# Antibody Fv designs against a gamma-butyrobetaine hydroxylase-like domain

The starting design is an antibody Fv that lies across exposed strands of its target, a gamma-butyrobetaine hydroxylase-like N-terminal domain-containing protein from Bacteria candidate phyla. Every structure and binding outcome here is computed rather than measured.

Target sequence: MQRPDLPKNSQRATLHWVSDAELGITWADGHESVYSLAHLRKACPCARCKAWPSKDDQGFPIWPVERDLHATAVNPVGRYAIQFVWSDGHQTGYYPYDYLRKLCPCAGCQAK

Starting design: VH: EVQLVESGGGLVQPGGSLRLSCAASGFTFSSYSMSWVRQAPGKGLEWVSVIYSSGRAYYADSVKGRFTISRHNSKNTLYLQMNSLRAEDTAVYYCARLAGEFHVWGQGTTVTVSS VL: DIVMTQSPSFLSASVGDRVTITCRASQGIKWNNLAWYQQKPGKAPKLLIYAVDELESGVPSRFSGSGSGTEFTLTISSLQPEDFATYYCQQYYQAVPRTFGQGTKLEIK

The predicted pose of the binder on its target:
């Protein structure tokens, strides 16, 4: 007996480390997303990061990416989001799972 | 029902090459990450490689540079190209569908690397 | 890499026995990313338990999992004839590489 395929619905997510610099998320619909930590750092949804004046064509801040950026912790926020504690000291961004699903860098998700 | 069926195993000499295939059915193949896991005779399980739905691929250190995982989503097929084969690559190779863990497994195909 | 070590490597038991298999990780496993598999001779592994303690569909309720951090257990509450197999734990917290325990072979006494 196997878990059945589910319709696209991202209410449940399973996290795993793909590498020292890449976080994987398995979604309830069976889709798997792989995020670079640099991308997640640039996509921080906190007010300070949103206010950064230089933006790329996706609307994310343009700033020097620190060499060896990593997460020192990844914490749950209720049942709806996660918080990263970044090696640059930043920790104020809460990433809802809905937001993370929209961030998925795969071609299928981004073509929407 | 979800099915994974491996093929392409056989006897090959050291330094040789083989390409394994895994035919998938019963699910939306393009939405899932897929993996190869191997088991040497009388030994435990060893993860070999993963390919994510995005197409990004990762490998165990023991096979990096020699093995290439790939997928053809319209054919519902996972592949493992194995080059520069060694005696220690002798194993049953399983195809697996991921849900974080190895959720669904194929029956395996046997690769024997021997002079 | 996270090294998974099972104990015992070999276990002899009788039908009706309670059996406990232990899996230890060289580093803490977060997010409950720990699974157990059953493998019978000549067959592919079968998922029993994921997320430490969640039974896969169709797995009998005599199987249970528990643990956190670096120590995890699989328990079979009343051993049945079809339960004689090799059991593997597997972590998927660090997914490259995903790693398995060396296995526990459970045989009839």
């Amino acid at each position: 007996m196997q878990r059945p395929d589910l319709p696209k619905n991202s209410q449940r997510a399973t996290l795993h480390w793909v590498s020292d610099a890449e976080l994987g998320i398995t979604w309830a619909d069976g889709h798997e997303s792989v995020y670079s930590l640099a991308h997640l750092r640039k996509a921080c949804p906190c007010a300070r990061c949103k206010a950064w004046p230089s933006k790329d064509d996706q609307g994310f801040p343009i700033w020097p990416v620190e060499r060896d950026l990593h997460a020192t912790a990844v914490n749950p926020v209720g049942r709806y989001a996660i918080q990263f504690v970044w090696s640059d000291g930043h920790q104020t961004g809460y990433y809802p799972y809905d937001y993370l699903r929209k961030l998925c860098p795969c071609a299928g998700c981004q073509a929407k | 029902e979800v099915q994974l069926v491996e093929s392409g195993g056989g006897l090959v000499q050291p330094g040789g090459s083989l390409r394994l295939s895994c035919a998938a059915s019963g699910f939306t193949f393009s939405s899932y990450s897929m993996s190869w896991v191997r088991q040497a005779p009388g030994k435990g399980l060893e993860w070999v490689s993963v390919i994510y739905s995005s197409g990004r691929a990762y490998y165990a250190d023991s096979v990096k540079g020699r093995f290439t995982i790939s997928r053809h989503n319209s054919k519902n097929t996972l592949y493992l190209q194995m080059n520069s084969l060694r005696a220690e690559d002798t194993a049953v190779y399983y195809c697996a569908r991921l849900a974080g863990e190895f959720h669904v497994w194929g029956q395996g195909t046997t690769v024997t690397v021997s002079s | 890499d996270i090294v998974m070590t099972q104990s015992p490597s070999f276990l002899s038991a009788s039908v009706g026995d309670r059996v406990t298999i232990t899996c230890r990780a060289s580093q803490g496993i977060k997010w409950n990313n720990l699974a157990w598999y059953q493998q019978k001779p000549g067959k592919a592994p079968k998922l029993l338990i994921y997320a430490v303690d969640e039974l896969e569909s169709g797995v009998p309720s005599r199987f249970s999992g528990s643990g956190s951090g670096t120590e995890f257990t699989l328990t079979i509450s009343s051993l049945q004839p079809e339960d004689f197999a090799t059991y593997y734990c597997q972590q998927y917290y660090q997914a490259v590489p995903r790693t398995f325990g060396q296995g526990t072979k459970l045989e009839i006494k």

Heavy- and light-chain residues carry the prefixes H: and L: and are numbered sequentially along each chain. Unprefixed residues belong to the target.

The heavy chain covers target Val18, Glu22 and the stretch from Gly30 to Val34, with H:Arg56 forming a salt bridge to Glu22. The light chain lies along target Leu15 to Val18. Each design modifies the parent sequence, meaning the best one so far.

## 1. H:Y32W and H:A99V

With H:Y32W and H:A99V, predicted binding regresses from the parent sequence. In the parent, H:Tyr32 rests against target Gly30, and H:Ala99 grazes Thr26 and Glu32. Both replacements are larger and may crowd this surface, but the variant cannot be placed reliably, so neither can be singled out.

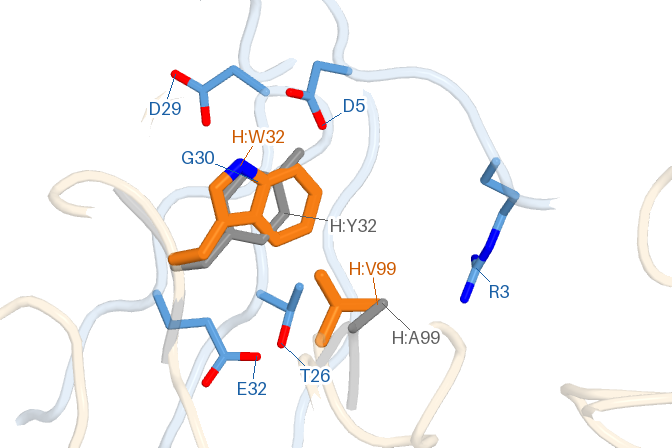
H:Y32W and H:A99V are overlaid on the parent pose near target Thr26, Gly30 and Glu32, with old side chains gray, new ones orange and target residues blue. Only one of the repeated predictions is pictured each time, with dashes for its possible hydrogen bonds; the text follows the consensus of the predictions, so the two can differ.

## 2. H:Y32F and H:G100L

The binder carrying H:Y32F and H:G100L is predicted to underperform the parent. Phenylalanine keeps the ring that covers target Gly30 but drops its hydroxyl. H:Gly100 hydrogen-bonds to target Glu32 through its backbone, a close approach that leucine could obstruct. No dependable pose emerges to test this.

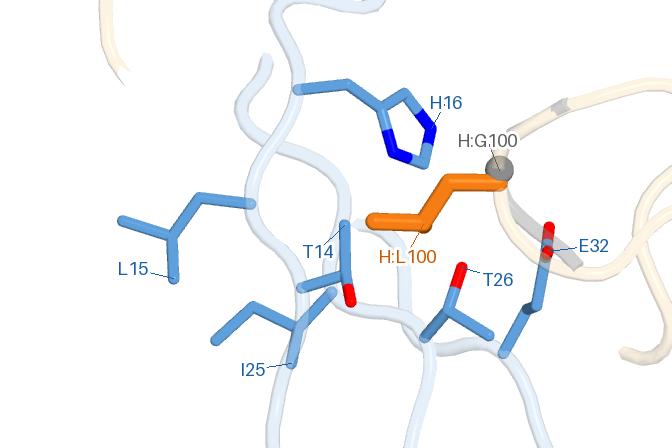
H:G100L is overlaid on the parent pose near target His16, Thr26 and Glu32.

## 3. H:Y58F

With H:Y58F, the design is expected to bind more weakly. H:Tyr58 packs against target Val18 and Glu22 and hydrogen-bonds to Glu22. The new pose is uncertain, but since only the hydroxyl is removed, that bond probably matters.

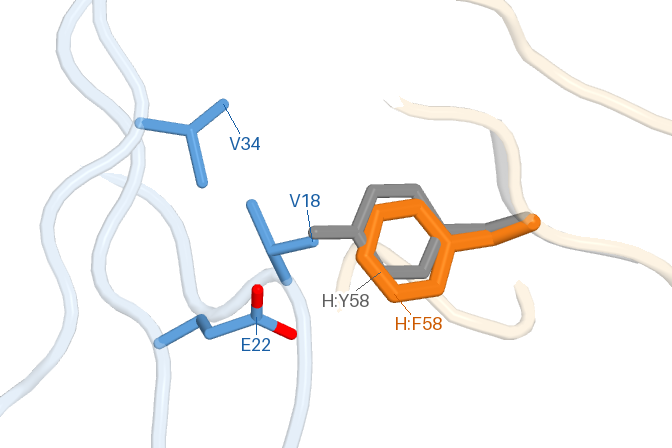
H:Y58F is overlaid on the parent pose beside target Val18, Glu22 and Val34.

## 4. L:W31F

The L:W31F variant is modelled as binding less tightly. L:Trp31, in CDR-L1, lies against target Leu15, His16, Trp17, Leu23 and Val74. Phenylalanine yields no settled placement, perhaps because its smaller ring covers less of this largely hydrophobic patch and lacks the indole NH.

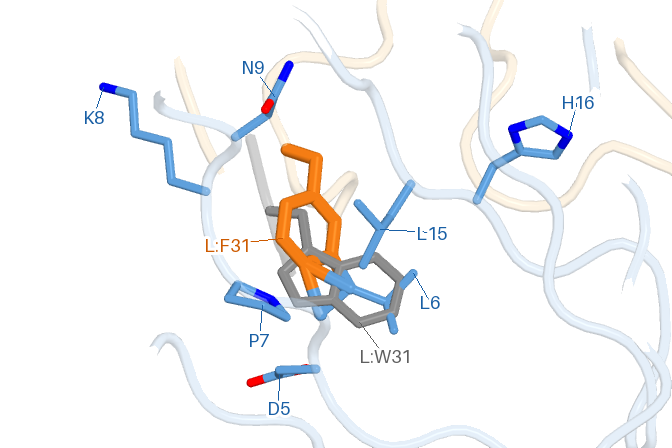
L:W31F is shown with target Asp5 through Asn9, Leu15 and His16.

## 5. H:F27Y and H:Y58G

Once H:F27Y and H:Y58G are made, the predicted interaction is undermined. H:Phe27 has no consistent target contact, whereas glycine at H:58 removes both the ring against target Val18 and the hydroxyl bonded to Glu22. The pose is unresolved. Given design 3, H:58 is the likelier cause.

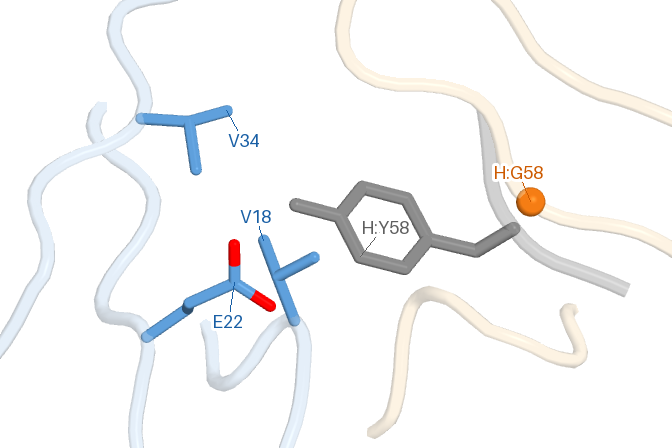
H:Y58G is shown with target Val18, Glu22 and Val34.

## 6. H:S31D

For H:S31D, predicted binding improves. Serine and aspartate alike only brush target Gly30, His31 and Glu32, so the contacts do not explain the gain. The added negative charge may act at longer range. This design becomes the parent sequence.

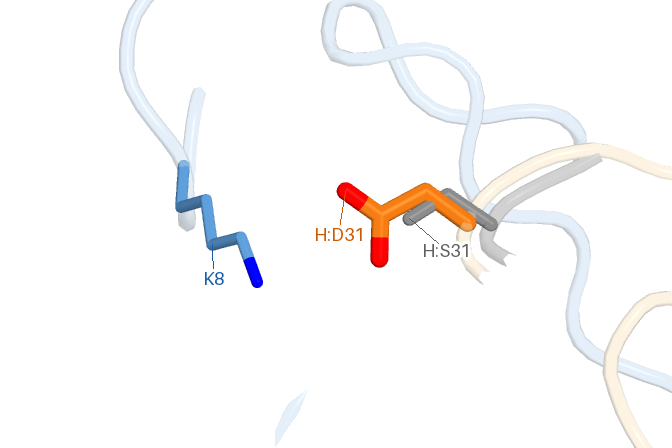
H:S31D is shown with target Lys8.

## 7. H:L98E and H:E101D

With H:L98E and H:E101D, predicted binding falls far below the parent. H:Leu98 sits at the edge of target Glu32, where another carboxylate could be repelled. H:Glu101 forms a salt bridge with target Arg3, which the shorter aspartate may not reach. Without a trustworthy pose, either explanation remains possible.

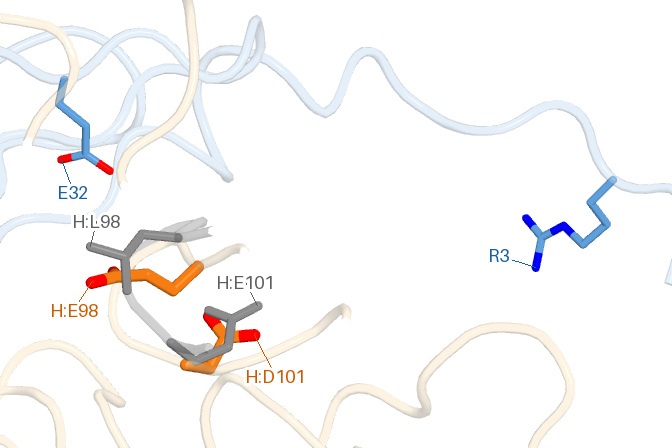
H:L98E and H:E101D are shown with target Arg3 and Glu32.

## 8. H:S33I and L:Y92P

The binder carrying H:S33I and L:Y92P is predicted to underperform the parent by a wide margin. H:Ser33 packs against and hydrogen-bonds to target Glu32, and isoleucine has no hydroxyl to offer. L:Tyr92 leans on target Thr14, and proline there could distort CDR-L3. The complex is too uncertain to separate these effects.

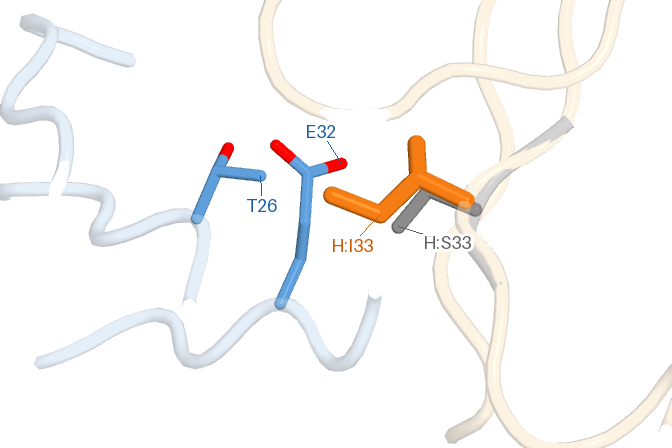
H:S33I is overlaid on the parent pose near target Thr26 and Glu32.

## 9. L:N33I

With L:N33I, the design is expected to bind much more weakly. L:Asn33 hydrogen-bonds to the backbone of target Leu15. Isoleucine gives no reliable pose, plausibly because its branched, nonpolar side chain leaves that backbone group without a partner.

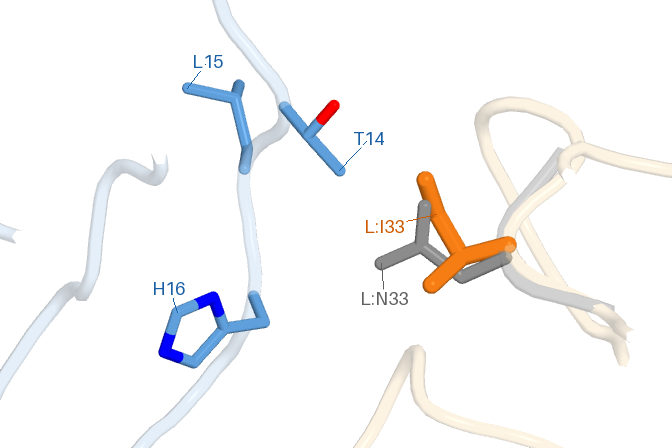
L:N33I is overlaid on the parent pose beside target Thr14, Leu15 and His16.

## 10. L:W31F

The L:W31F variant, now on the parent containing H:Asp31, is modelled as binding less tightly. The tryptophan again covers the patch around target Leu15, Trp17 and Val74, while the phenylalanine variant's position stays unclear. Agreement with design 4 supports a preference for the larger ring.

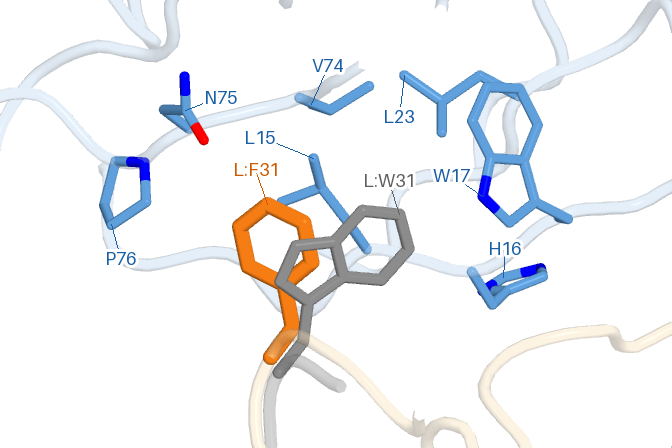
L:W31F is shown with target Leu15, His16, Trp17, Leu23 and Val74.

## 11. L:Y93T and L:V96M

Once L:Y93T and L:V96M are made, the predicted interaction is severely undermined. L:Tyr93 packs against target Trp17 and hydrogen-bonds to it, including backbone to backbone, while L:Val96 meets Val18. Threonine gives up the aromatic surface, and methionine may be too long for its site. No convincing pose is available to distinguish them.

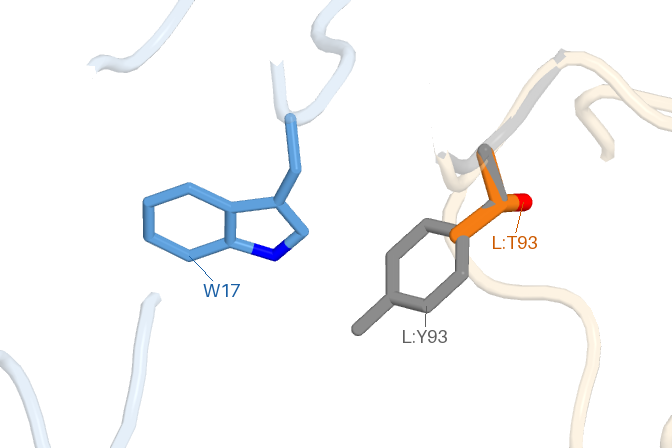
L:Y93T is overlaid on the parent pose beside target Trp17.

## 12. H:L98Q and L:S57G

For H:L98Q and L:S57G, predicted binding improves. H:Gln98 hydrogen-bonds to target Glu32, which leucine only grazed. Its neutral amide can donate to the carboxylate without the repulsion suspected in design 7. L:Gly57 loses serine's faint contact with target Met1 and Gln2.

Elsewhere, H:Asp31 gains a backbone hydrogen bond to target His31, H:Ala99 packs against Gly30, and L:Lys30 forms a salt bridge with Asp5. H:Ser33 stops packing on target Glu32, H:Ser53 loses its bond to that residue's backbone, and L:Trp31 leaves His16. The glutamine is a plausible contributor, though it is not tested alone. Both changes pass into the new parent.

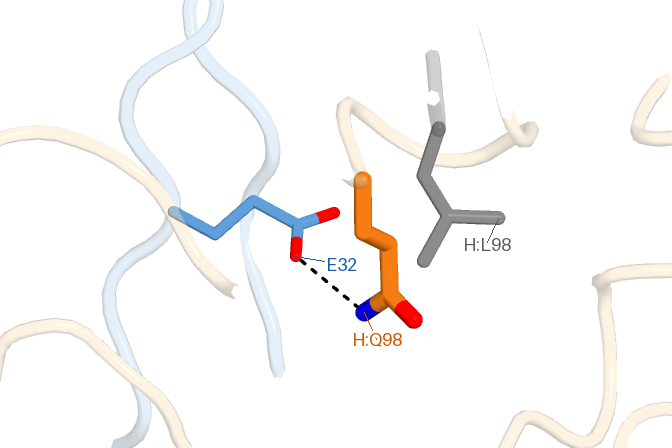
H:L98Q is shown with target Glu32.

## 13. H:S53R and L:Q94P

With H:S53R and L:Q94P, predicted binding regresses sharply. H:Ser53 now lies against target Cys106, where arginine may be too bulky. L:Gln94 only skims target Arg3 and Trp17, but proline could bend the loop between L:Tyr93 and L:Ala95, which both pair with the Trp17 backbone. The variant has no well-defined pose, leaving the cause open.

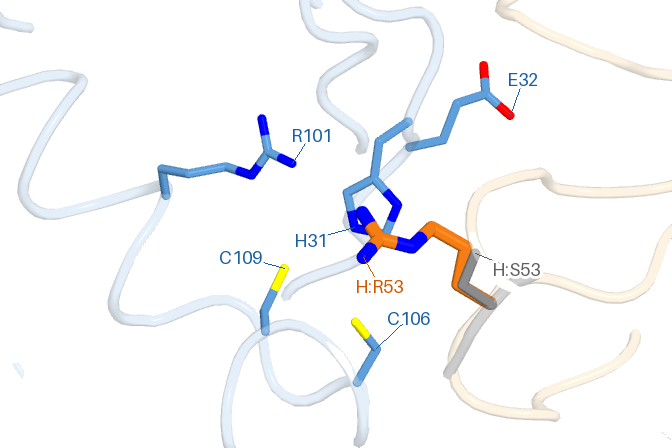
H:S53R is overlaid on the parent pose near target Glu32, Arg101 and Cys106.

## 14. L:G57S and L:Y92S

The binder carrying L:G57S and L:Y92S is predicted to outperform the parent. L:57 returns to serine, with no lasting target contact either way. At L:92, tyrosine and serine both just brush target His16. Elsewhere, H:Gly100 gains a backbone hydrogen bond to target Thr26. The changed residues' contacts do not explain the gain, which may reflect a small shift in fit. Both changes are carried forward.

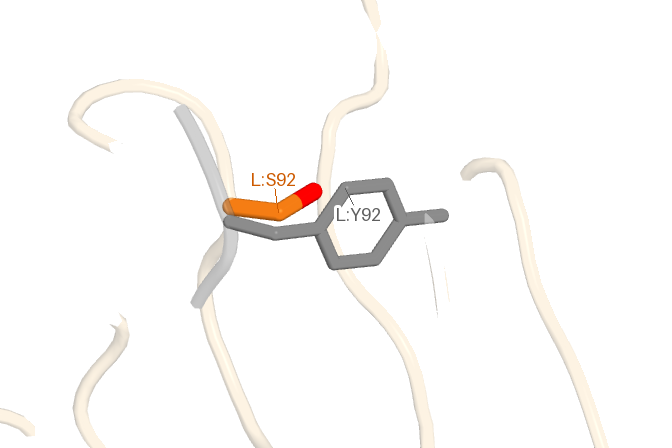
L:Y92S is shown with no target residue close enough to be drawn.

## 15. H:Y32H and L:Q94S

With H:Y32H and L:Q94S, the design is expected to bind about as strongly as the parent. H:Tyr32 hydrogen-bonds to the backbone of target Asp29 and packs against Gly30, whereas histidine only grazes both. L:Ser94 gains a hydrogen bond to target Arg3, which glutamine merely approached. Loss and gain may cancel, and the parent is retained.

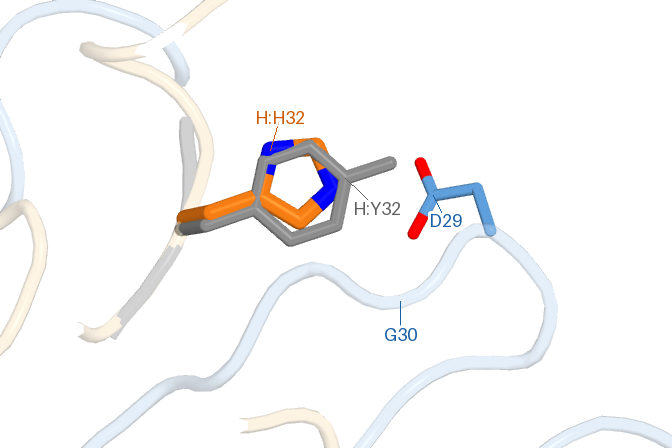
H:Y32H is shown with target Asp29 and Gly30.

## What the predictions favor

Design 14 is the best overall, with a confidently modelled interface and far better predicted binding than the start. Its net changes are H:S31D, H:L98Q and L:Y92S.

Final sequence: VH: EVQLVESGGGLVQPGGSLRLSCAASGFTFSDYSMSWVRQAPGKGLEWVSVIYSSGRAYYADSVKGRFTISRHNSKNTLYLQMNSLRAEDTAVYYCARQAGEFHVWGQGTTVTVSS VL: DIVMTQSPSFLSASVGDRVTITCRASQGIKWNNLAWYQQKPGKAPKLLIYAVDELESGVPSRFSGSGSGTEFTLTISSLQPEDFATYYCQQSYQAVPRTFGQGTKLEIK

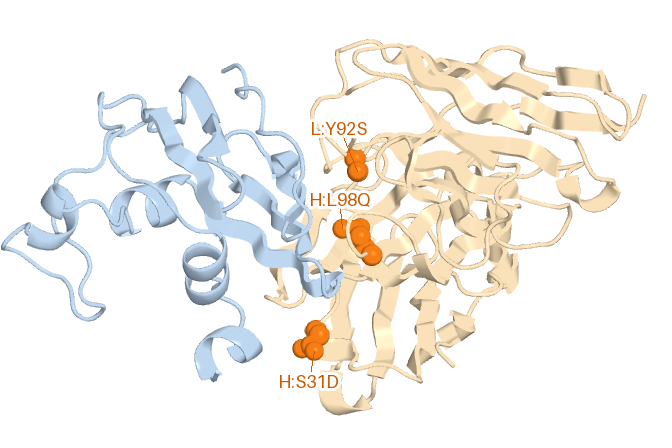
The final complex is shown with the target pale blue, the binder pale orange and side chains that differ from the start as orange spheres.

On the heavy chain, the predictions favor neutral hydrogen-bond donors around target Glu32, supplied by H:Ser33, H:Gln98 and the H:Gly100 backbone. Target Glu22 pairs with H:Arg56 and the hydroxyl of H:Tyr58. Aspartate is preferred to serine at H:31, for reasons that remain unclear.

On the light chain, they favor tryptophan at L:31, which in the final model lies along target Asp5 to Lys8 rather than its original patch. L:Asn33 provides an amide for target Asn9 and the Leu15 backbone. L:Tyr93 and L:Ala95 hold target Trp17, with compact L:Val96 against Val18.

The clearest changes to avoid, each tested alone, are removing the H:58 hydroxyl, shrinking the L:31 ring and making L:33 hydrophobic. Paired changes also caution against extra bulk or negative charge near target Glu32, and against proline at L:92 or L:94.